Side-chain swaps in a minibinder against Bll0869

The target is the Bll0869 protein from Bradyrhizobium, or possibly one domain of it. Its site is a largely nonpolar helix face and the strand surface beside it, with charged groups around the edge.

Target sequence: MLRTTLALVVIATIPGRTSYAQQRPLTDAEKKIITSTYGSRLKDPLSAQYRWPNLIKAQADAPDYCFQVNAKNSYGGYVGFQTVLGSVTQRNGTVVGYRYKMGAESSSMMNDTASEFCAIGGYRFQ

Starting minibinder, 67 residues: MTEFERAIAAVADTPGQYDFLENAGALGKADPASVPVFKKFLNQFRARKGYPPLSDEEIRELVAEIQ

Structure prediction before any mutation:
């Protein structure tokens, strides 16, 4: 079923957390904005593999956003998918900026923290 | 310097750890459901330094001071 079958106009007058139910996928241009910023943290950004969940709070100006990255370590081996928590800046409903906060680090404790915050925001990865 | 800033500075060994804890506290400020996650990991950093864990009330007081 295409996502458009759920896109019928629902004017949500209910305040609060119901707005995060209006999630959306990122466009390729928006993904590139995120990777152009995040990639500076990687040894080999061009080989990195990503998983892009839907943006959950799609109506917020600067919502948190979590994705996964599988990047090479110093030995050239892929380390497995790791969760990254950051925020996106939206202008007119389009992602125009990205800010890293935590995750995909050498410390397992700090990575677990990123995963736990991501889960609170509805971003669950396994 | 706020009590929050003092609390994370007391346990952060690097600027990266400071930024991590600052972001974790800010997430707790923005969403009360995130406060237990902030408490858990701040107290893990405190334990590494041999400090007693902060209580729920002390954590709430720190979060309340965040901008």
């Amino acid at each position: 079923m295409l996502r458009t079958t759920l896109a019928l106009v629902v004017i949500a007058t209910i305040p609060g957390r119901t707005s995060y139910a209006q999630q959306r996928p990122l466009t390729d241009a928006e993904k590139k904005i995120i990777t152009s910023t995040y990639g500076s943290r990687l040894k080999d950004p061009l080989s990195a593999q990503y998983r892009w969940p839907n943006l959950i709070k799609a109506q917020a100006d600067a919502p948190d956003y979590c994705f996964q990255v599988n990047a090479k370590n110093s030995y050239g081996g892929y380390v497995g998918f790791q969760t990254v928590l950051g925020s996106v800046t939206q202008r007119n409903g389009t992602v125009v900026g990205y800010r890293y906060k935590m995750g995909a680090e050498s410390s397992s404790m700090m990575n677990d923290t990123a995963s736990e915050f991501c889960a609170i925001g509805g971003y669950r990865f396994q | 310097m706020t009590e929050f800033e003092r609390a994370i500075a007391a346990v952060a060994d690097t600027p990266g750890q400071y930024d991590f804890l600052e972001n974790a506290g800010a997430l707790g400020k923005a969403d009360p459901a995130s406060v237990p996650v902030f408490k858990k990991f701040l107290n893990q950093f405190r334990a590494r330094k041999g400090y007693p864990p902060l209580s729920d009330e002390e954590i709430r007081e720190l979060v309340a001071e965040i901008q």

The target helix presents Met109, Met110, Thr113, Glu116, Phe117 and Ile120, and a strand adds Lys101 and Met102. The binder meets them with its second and third helices. Nothing here is measured experimentally: structures and binding effects alike are computational predictions. Each variant is made from, and compared with, the best design so far, called the baseline.

1. D31M and V37M change a loop aspartate that grazes target Ile120 and a helix 3 valine that rests against target Glu116, Phe117 and Ile120. The prediction flags the pair as far looser than the baseline. No reliable bound arrangement emerges. Methionine may be too long for the valine's space, but the two swaps cannot be separated.

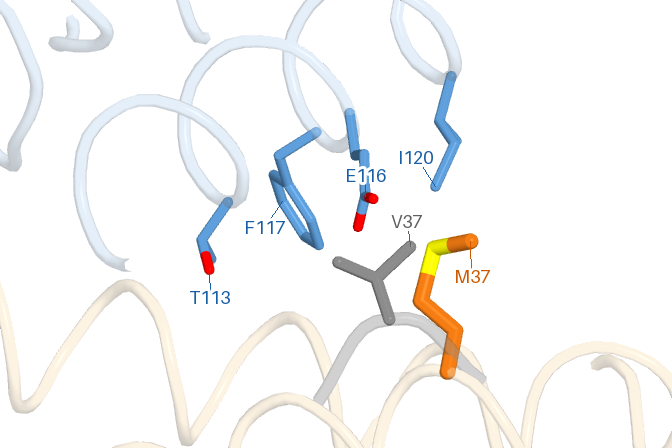
V37M, with the old side chain in gray, the new one in orange, and target Thr113, Glu116, Phe117 and Ile120 in blue. These views use one predicted model apiece and draw its polar contacts as dashes; the discussion ignores those that don't recur across predictions.

2. N23D and D31E alter the helix 2 asparagine, which hydrogen-bonds to the backbone of target Lys101, and the same loop aspartate. This variant is predicted to be a much weaker binder than the baseline, and it cannot be placed with confidence. If Asn23 donates that hydrogen bond, aspartate could not replace it, though D31E may also contribute.

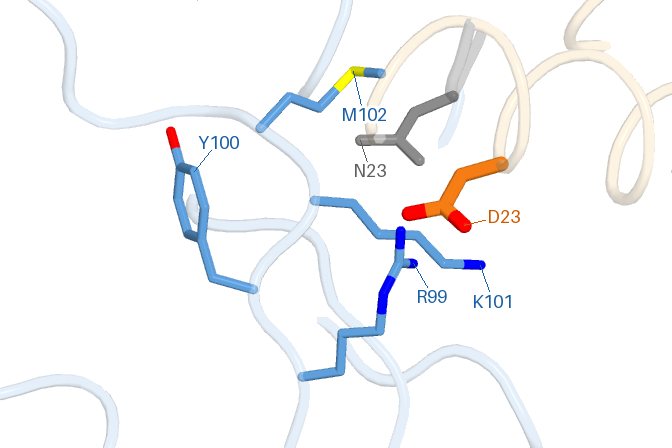
N23D overlaid on the baseline pose, near target Arg99, Tyr100, Lys101 and Met102.

3. A33V and F38L replace helix 3 residues that only brush the target, at Ile120 and Phe117 respectively. Versus the baseline, the pair is computed to bind far worse. Its position on the target is unresolved, and such light contacts do not explain so large a loss.

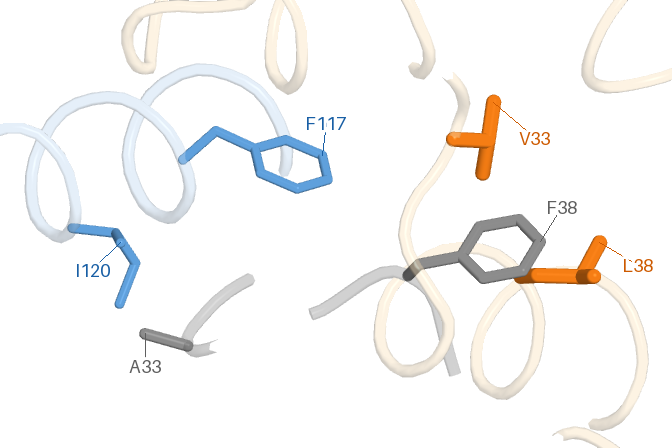
A33V and F38L overlaid on the baseline pose, near target Phe117 and Ile120.

4. F41D and Q44A also lie in helix 3, where Phe41 covers target Met109, Asp112, Thr113 and Glu116, and Gln44 leans on Met109. With both present, the binder's hold is expected to loosen greatly. There is no dependable complex to inspect. Putting a carboxylate beside acidic target residues is a plausible cause, although it is not tested alone.

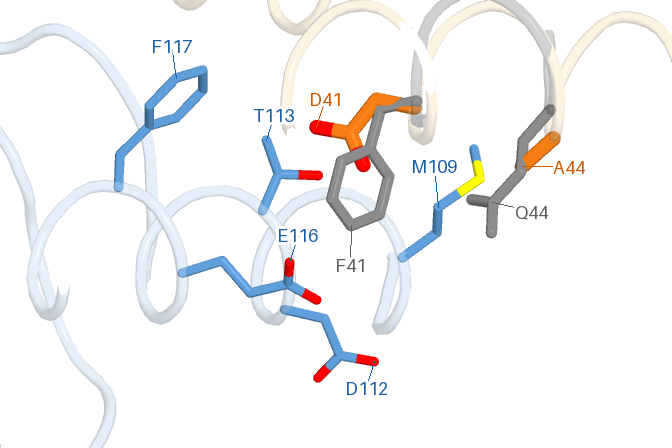
F41D and Q44A overlaid on the baseline pose, near target Met109, Asp112, Thr113 and Glu116.

5. Q17E adds a charge at a helix 2 position that has no consistent target contact. The prediction marks it as tighter than the baseline, and the swap is carried forward. Glu17 only grazes target Met110, so the contacts leave the gain unexplained.

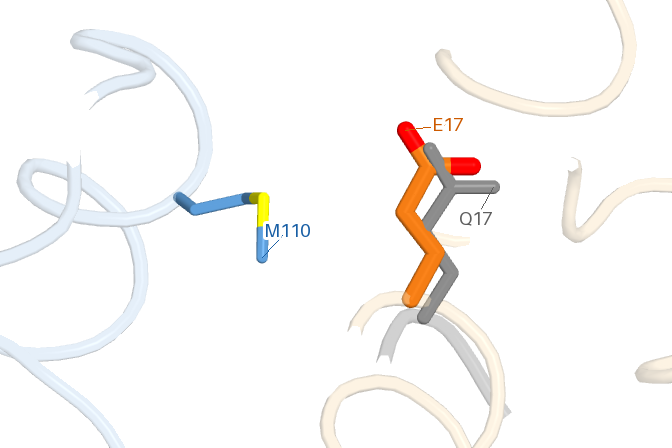
Q17E beside target Met110.

6. L27G and A33Q remove a helix 2 leucine lying against target Leu85 and Phe117 and enlarge the alanine near target Ile120. The variant is modelled as a far weaker binder than the baseline, with no trustworthy placement. Glycine would give up nonpolar contact and could destabilize the helix, but A33Q may share the blame.

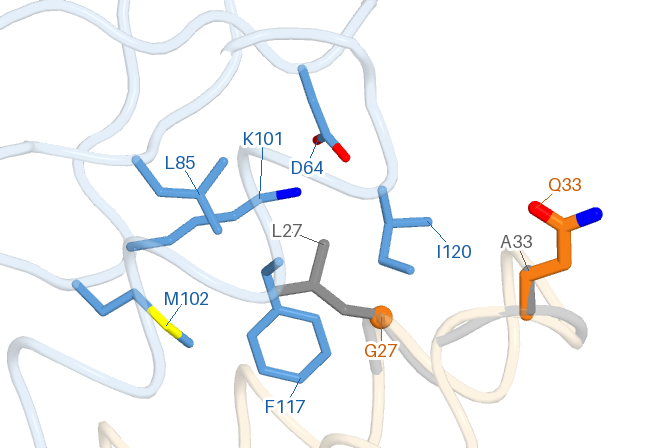
L27G and A33Q overlaid on the baseline pose, near target Leu85, Phe117 and Ile120.

7. A24L enlarges a helix 2 alanine whose methyl group sits against target Phe117. Versus the baseline, it is predicted to bind much worse. No convincing complex forms, probably because the helix approaches the ring too closely to admit a leucine.

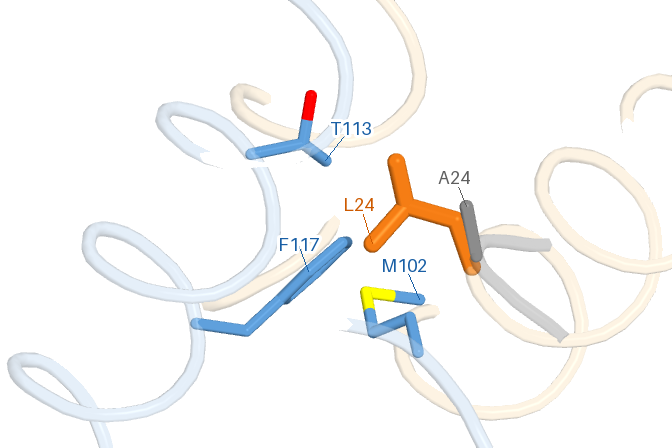
A24L overlaid on the baseline pose, near target Met102, Thr113 and Phe117.

8. F20I and L27E both fall in helix 2, where Phe20 lies across target Met102, Met110 and Thr113, and Leu27 meets Leu85 and Phe117. With these swaps, the computed hold loosens sharply, and the binding geometry becomes uncertain. Isoleucine may lack the ring's reach, and glutamate would bring charge onto a nonpolar patch. Either could be responsible.

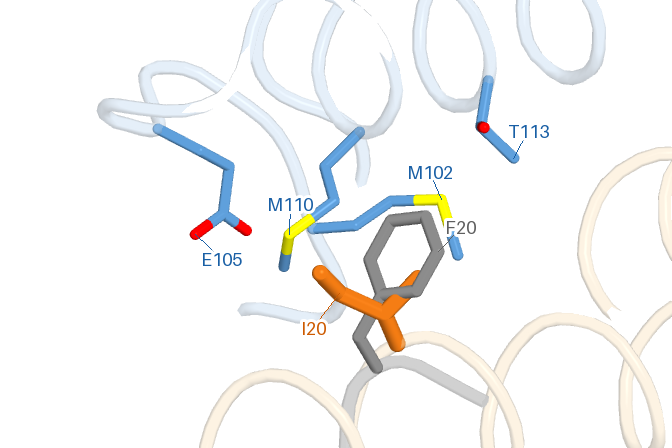
F20I overlaid on the baseline pose, near target Met102, Glu105, Met110 and Thr113.

9. L27N changes only the leucine that contacts target Leu85 and Phe117. The prediction flags it as far looser than the baseline and yields no reliable docking. Asparagine is close to leucine in size but polar, which suggests that this position needs a hydrophobic side chain. That also fits the variants carrying glycine and glutamate here.

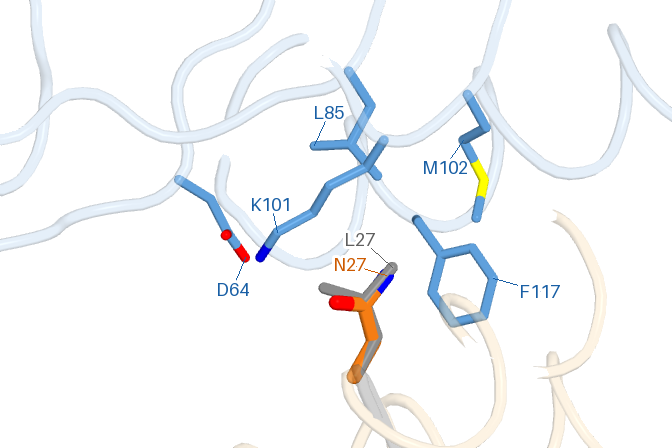
L27N overlaid on the baseline pose, near target Leu85, Met102 and Phe117.

10. A24M puts a long, flexible side chain in place of the alanine against target Phe117. This variant is expected to be a much weaker binder than the baseline, and its placement is unresolved. Methionine's flexibility does not rescue what leucine lost, so the limit is probably space.

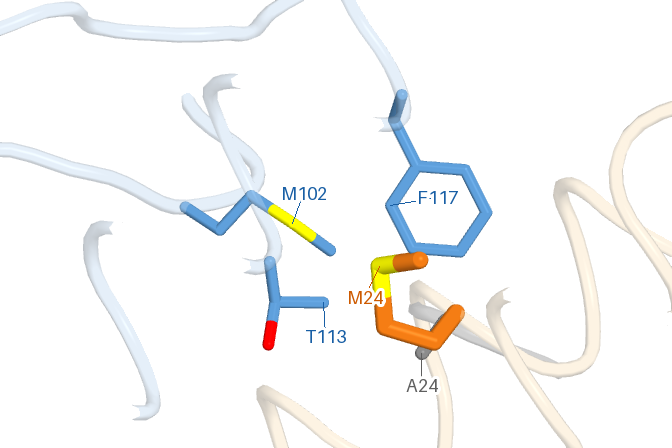
A24M overlaid on the baseline pose, near target Met102, Thr113 and Phe117.

11. S34K replaces a helix 3 serine that touches target Phe117. Versus the baseline, it is predicted to bind better, and it joins Q17E in the design. Lys34 keeps the Phe117 contact, lies against target Ile120 and forms a salt bridge with target Asp64. Lysine probably suits this spot because its hydrocarbon stem covers nonpolar surface while its charged tip reaches the acid.

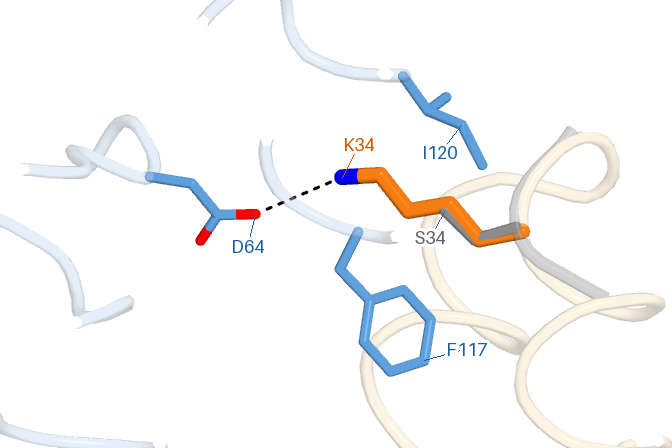
S34K with target Asp64, Phe117 and Ile120.

12. Y51F removes the hydroxyl from a binder loop tyrosine that makes no persistent contact with the target. With this swap, the modelled hold stays about the same, and the baseline is unchanged. Phe51 makes no lasting contact either, so the hydroxyl seems to matter little.

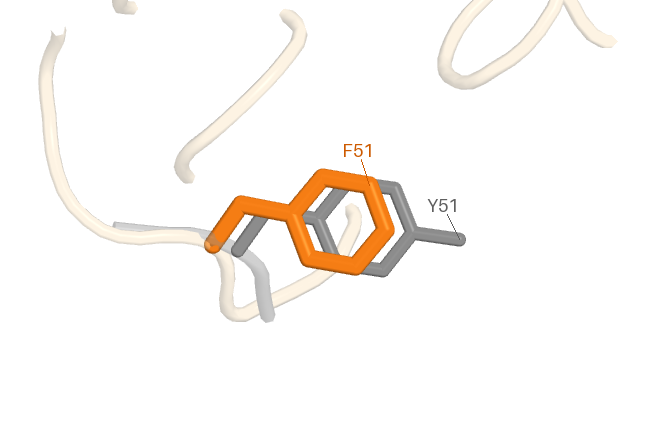
Y51F, with no target residue close enough to draw.

13. F38S and F41D replace two helix 3 rings, the first brushing target Phe117 and the second now resting on target Met109 and Thr113. The pair is computed to be far looser than the baseline, with no credible bound arrangement. Both variants containing Asp41 fare badly, which casts suspicion on it, but losing Phe38 could also disturb the binder's own packing.

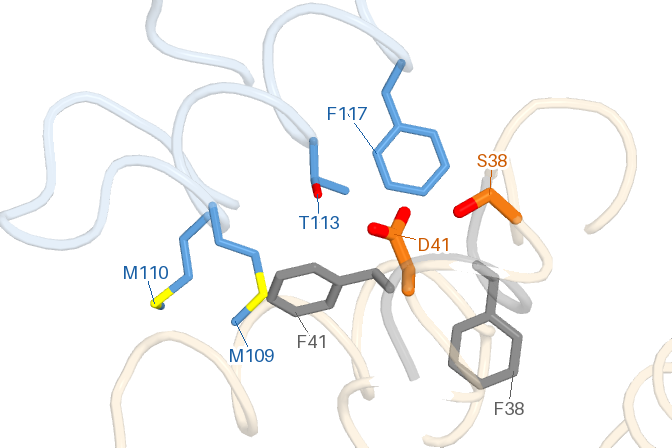
F38S and F41D overlaid on the baseline pose, near target Met109, Met110, Thr113 and Phe117.

14. F41L and Y51F combine a smaller hydrophobe at the contact with target Met109 and Thr113 and the loop swap seen earlier. This variant is predicted to be a stronger binder than the baseline, and both swaps are kept. Leu41 contacts only Thr113, while binder Phe20 gains target Glu105 and binder Leu27 gains target Met102. Because Y51F alone made little difference, F41L is the likely cause, perhaps by letting helix 2 settle closer.

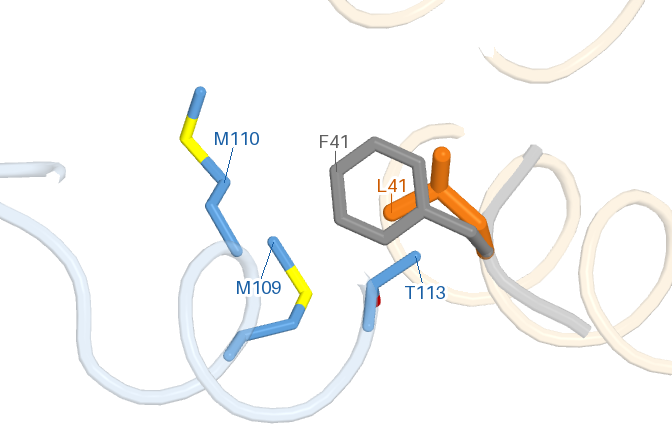
F41L with target Met109, Met110 and Thr113.

15. F38K puts a charge in place of the ring that skims target Phe117. Versus the baseline, it is computed to bind worse. Lys38 makes fuller contact with Phe117, and binder Glu17 meets target Met110. However, binder Leu27 trades target Met102 for Lys101, and binder Lys34 loses its salt bridge to Asp64. Repulsion between lysines a helical turn apart may explain that loss.

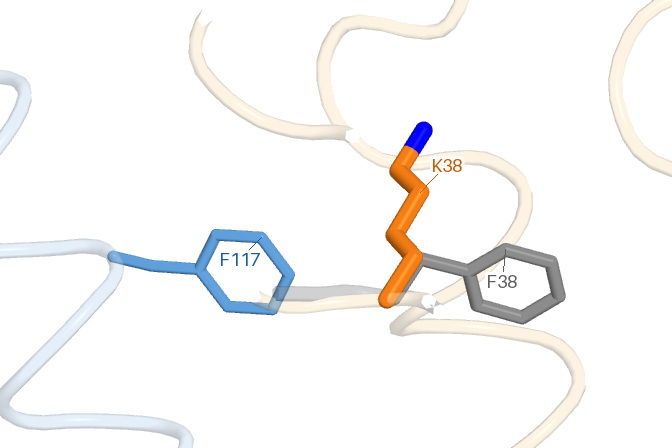
F38K beside target Phe117.

16. Q44E makes the helix 3 glutamine against target Met109 acidic. With it present, the binder's hold is expected to stay much as it is, and the swap is not kept. Glu44 still leans on Met109, suggesting that this contact depends on the shape the two side chains share more than on charge.

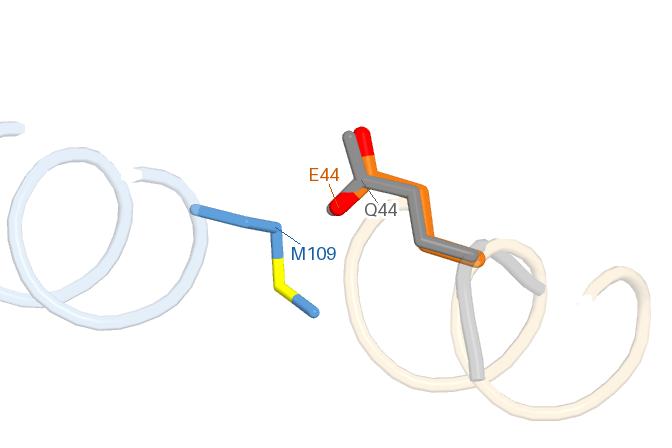
Q44E beside target Met109.

17. F45L trims the helix 3 residue that sits on target Met109 and Met110. The prediction marks it as about indistinguishable from the baseline, so Phe45 stays. Leu45 keeps both methionines, binder Leu41 now touches them too, and binder Glu17 reaches Met110. An aromatic ring seems unnecessary here, and the added contacts bring no evident benefit.

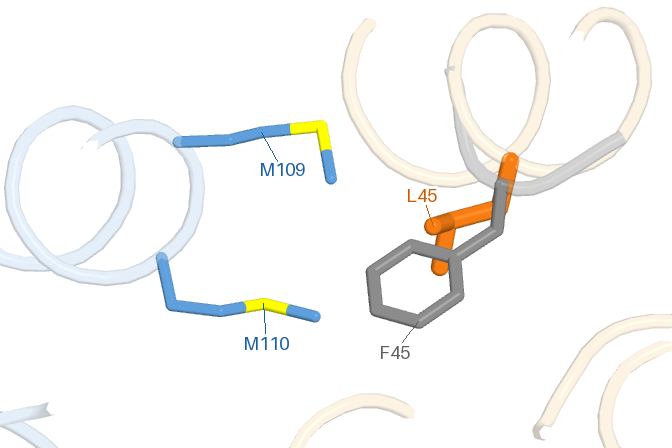
F45L with target Met109 and Met110.

18. F45Y adds a hydroxyl to that same ring against target Met109 and Met110. The variant is modelled as a weaker binder than the baseline. Tyr45 retains only Met109, binder Leu41 shifts from target Thr113 to Met109, and binder Phe20 and Leu27 lose target Glu105 and Met102 respectively. Since leucine is tolerated, the likely trouble is a polar tip that fits poorly by the methionines and displaces the binder.

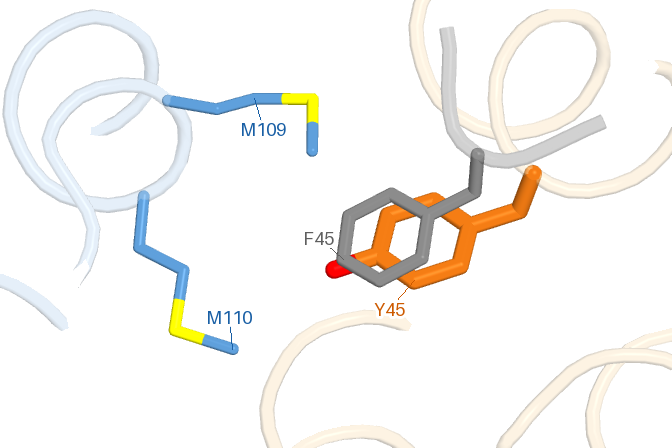
F45Y with target Met109 and Met110.

19. F20K and A24W replace the ring spanning target Met102, Glu105, Met110 and Thr113 and the alanine against target Phe117. Versus the baseline, the pair is predicted to bind far worse, and no clear binding mode remains. Tryptophan probably overfills a space that already rejects leucine and methionine, while lysine would forfeit the ring's broad contact. Their shares of the loss are unknown.

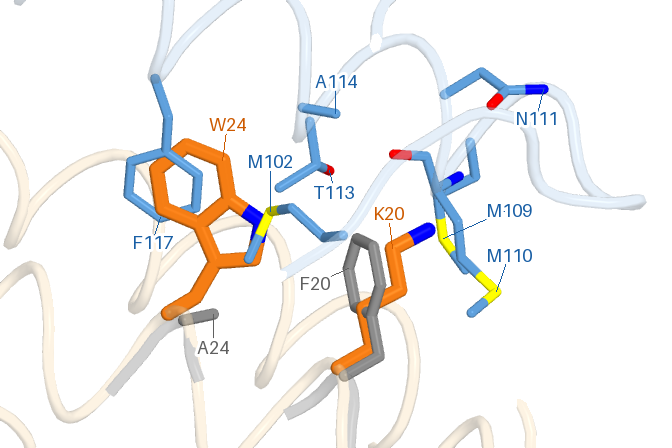
F20K and A24W overlaid on the baseline pose, near target Met102, Met110, Thr113 and Phe117.

The best design overall is variant 14, carrying Q17E, S34K, F41L and Y51F. It is predicted to bind far better than the starting design, and its interface is modelled with confidence.

Final sequence: MTEFERAIAAVADTPGEYDFLENAGALGKADPAKVPVFKKLLNQFRARKGFPPLSDEEIRELVAEIQ

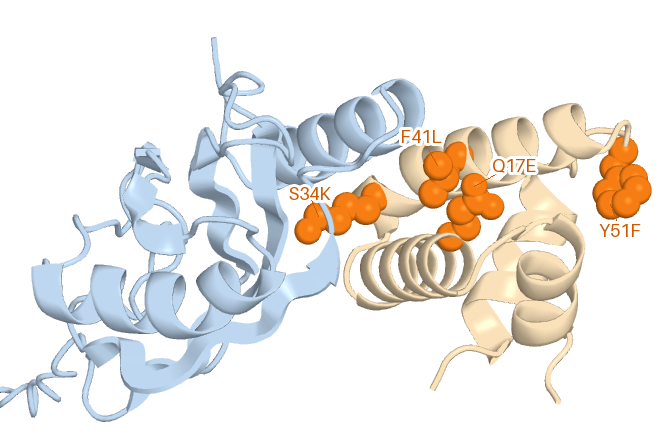
The final complex, with the target in pale blue, the binder in pale orange, and Q17E, S34K, F41L and Y51F as orange spheres.

The predictions favor a closely fitted nonpolar face around target Phe117 and the nearby methionines. On binder helix 2, the clearest preferences are a small alanine at 24 and a hydrophobic leucine at 27. Phe20 and the hydrogen bond from Asn23 to the target backbone look worth keeping, though both positions change only in paired swaps. Glutamate is favored at 17 for reasons the contacts do not reveal.

On binder helix 3, the predictions favor lysine at 34, reaching target Asp64, probably leucine over phenylalanine at 41, and either of those hydrophobes at 45. Position 44 accepts glutamine or glutamate. Binder Val37 and the salt bridge from Lys40 to target Glu116 complete the interface, although neither is tested alone. The swaps to avoid are those that add bulk at 24, polarity at 27, a lysine at 38 or a ring hydroxyl at 45, and probably an acid at 41.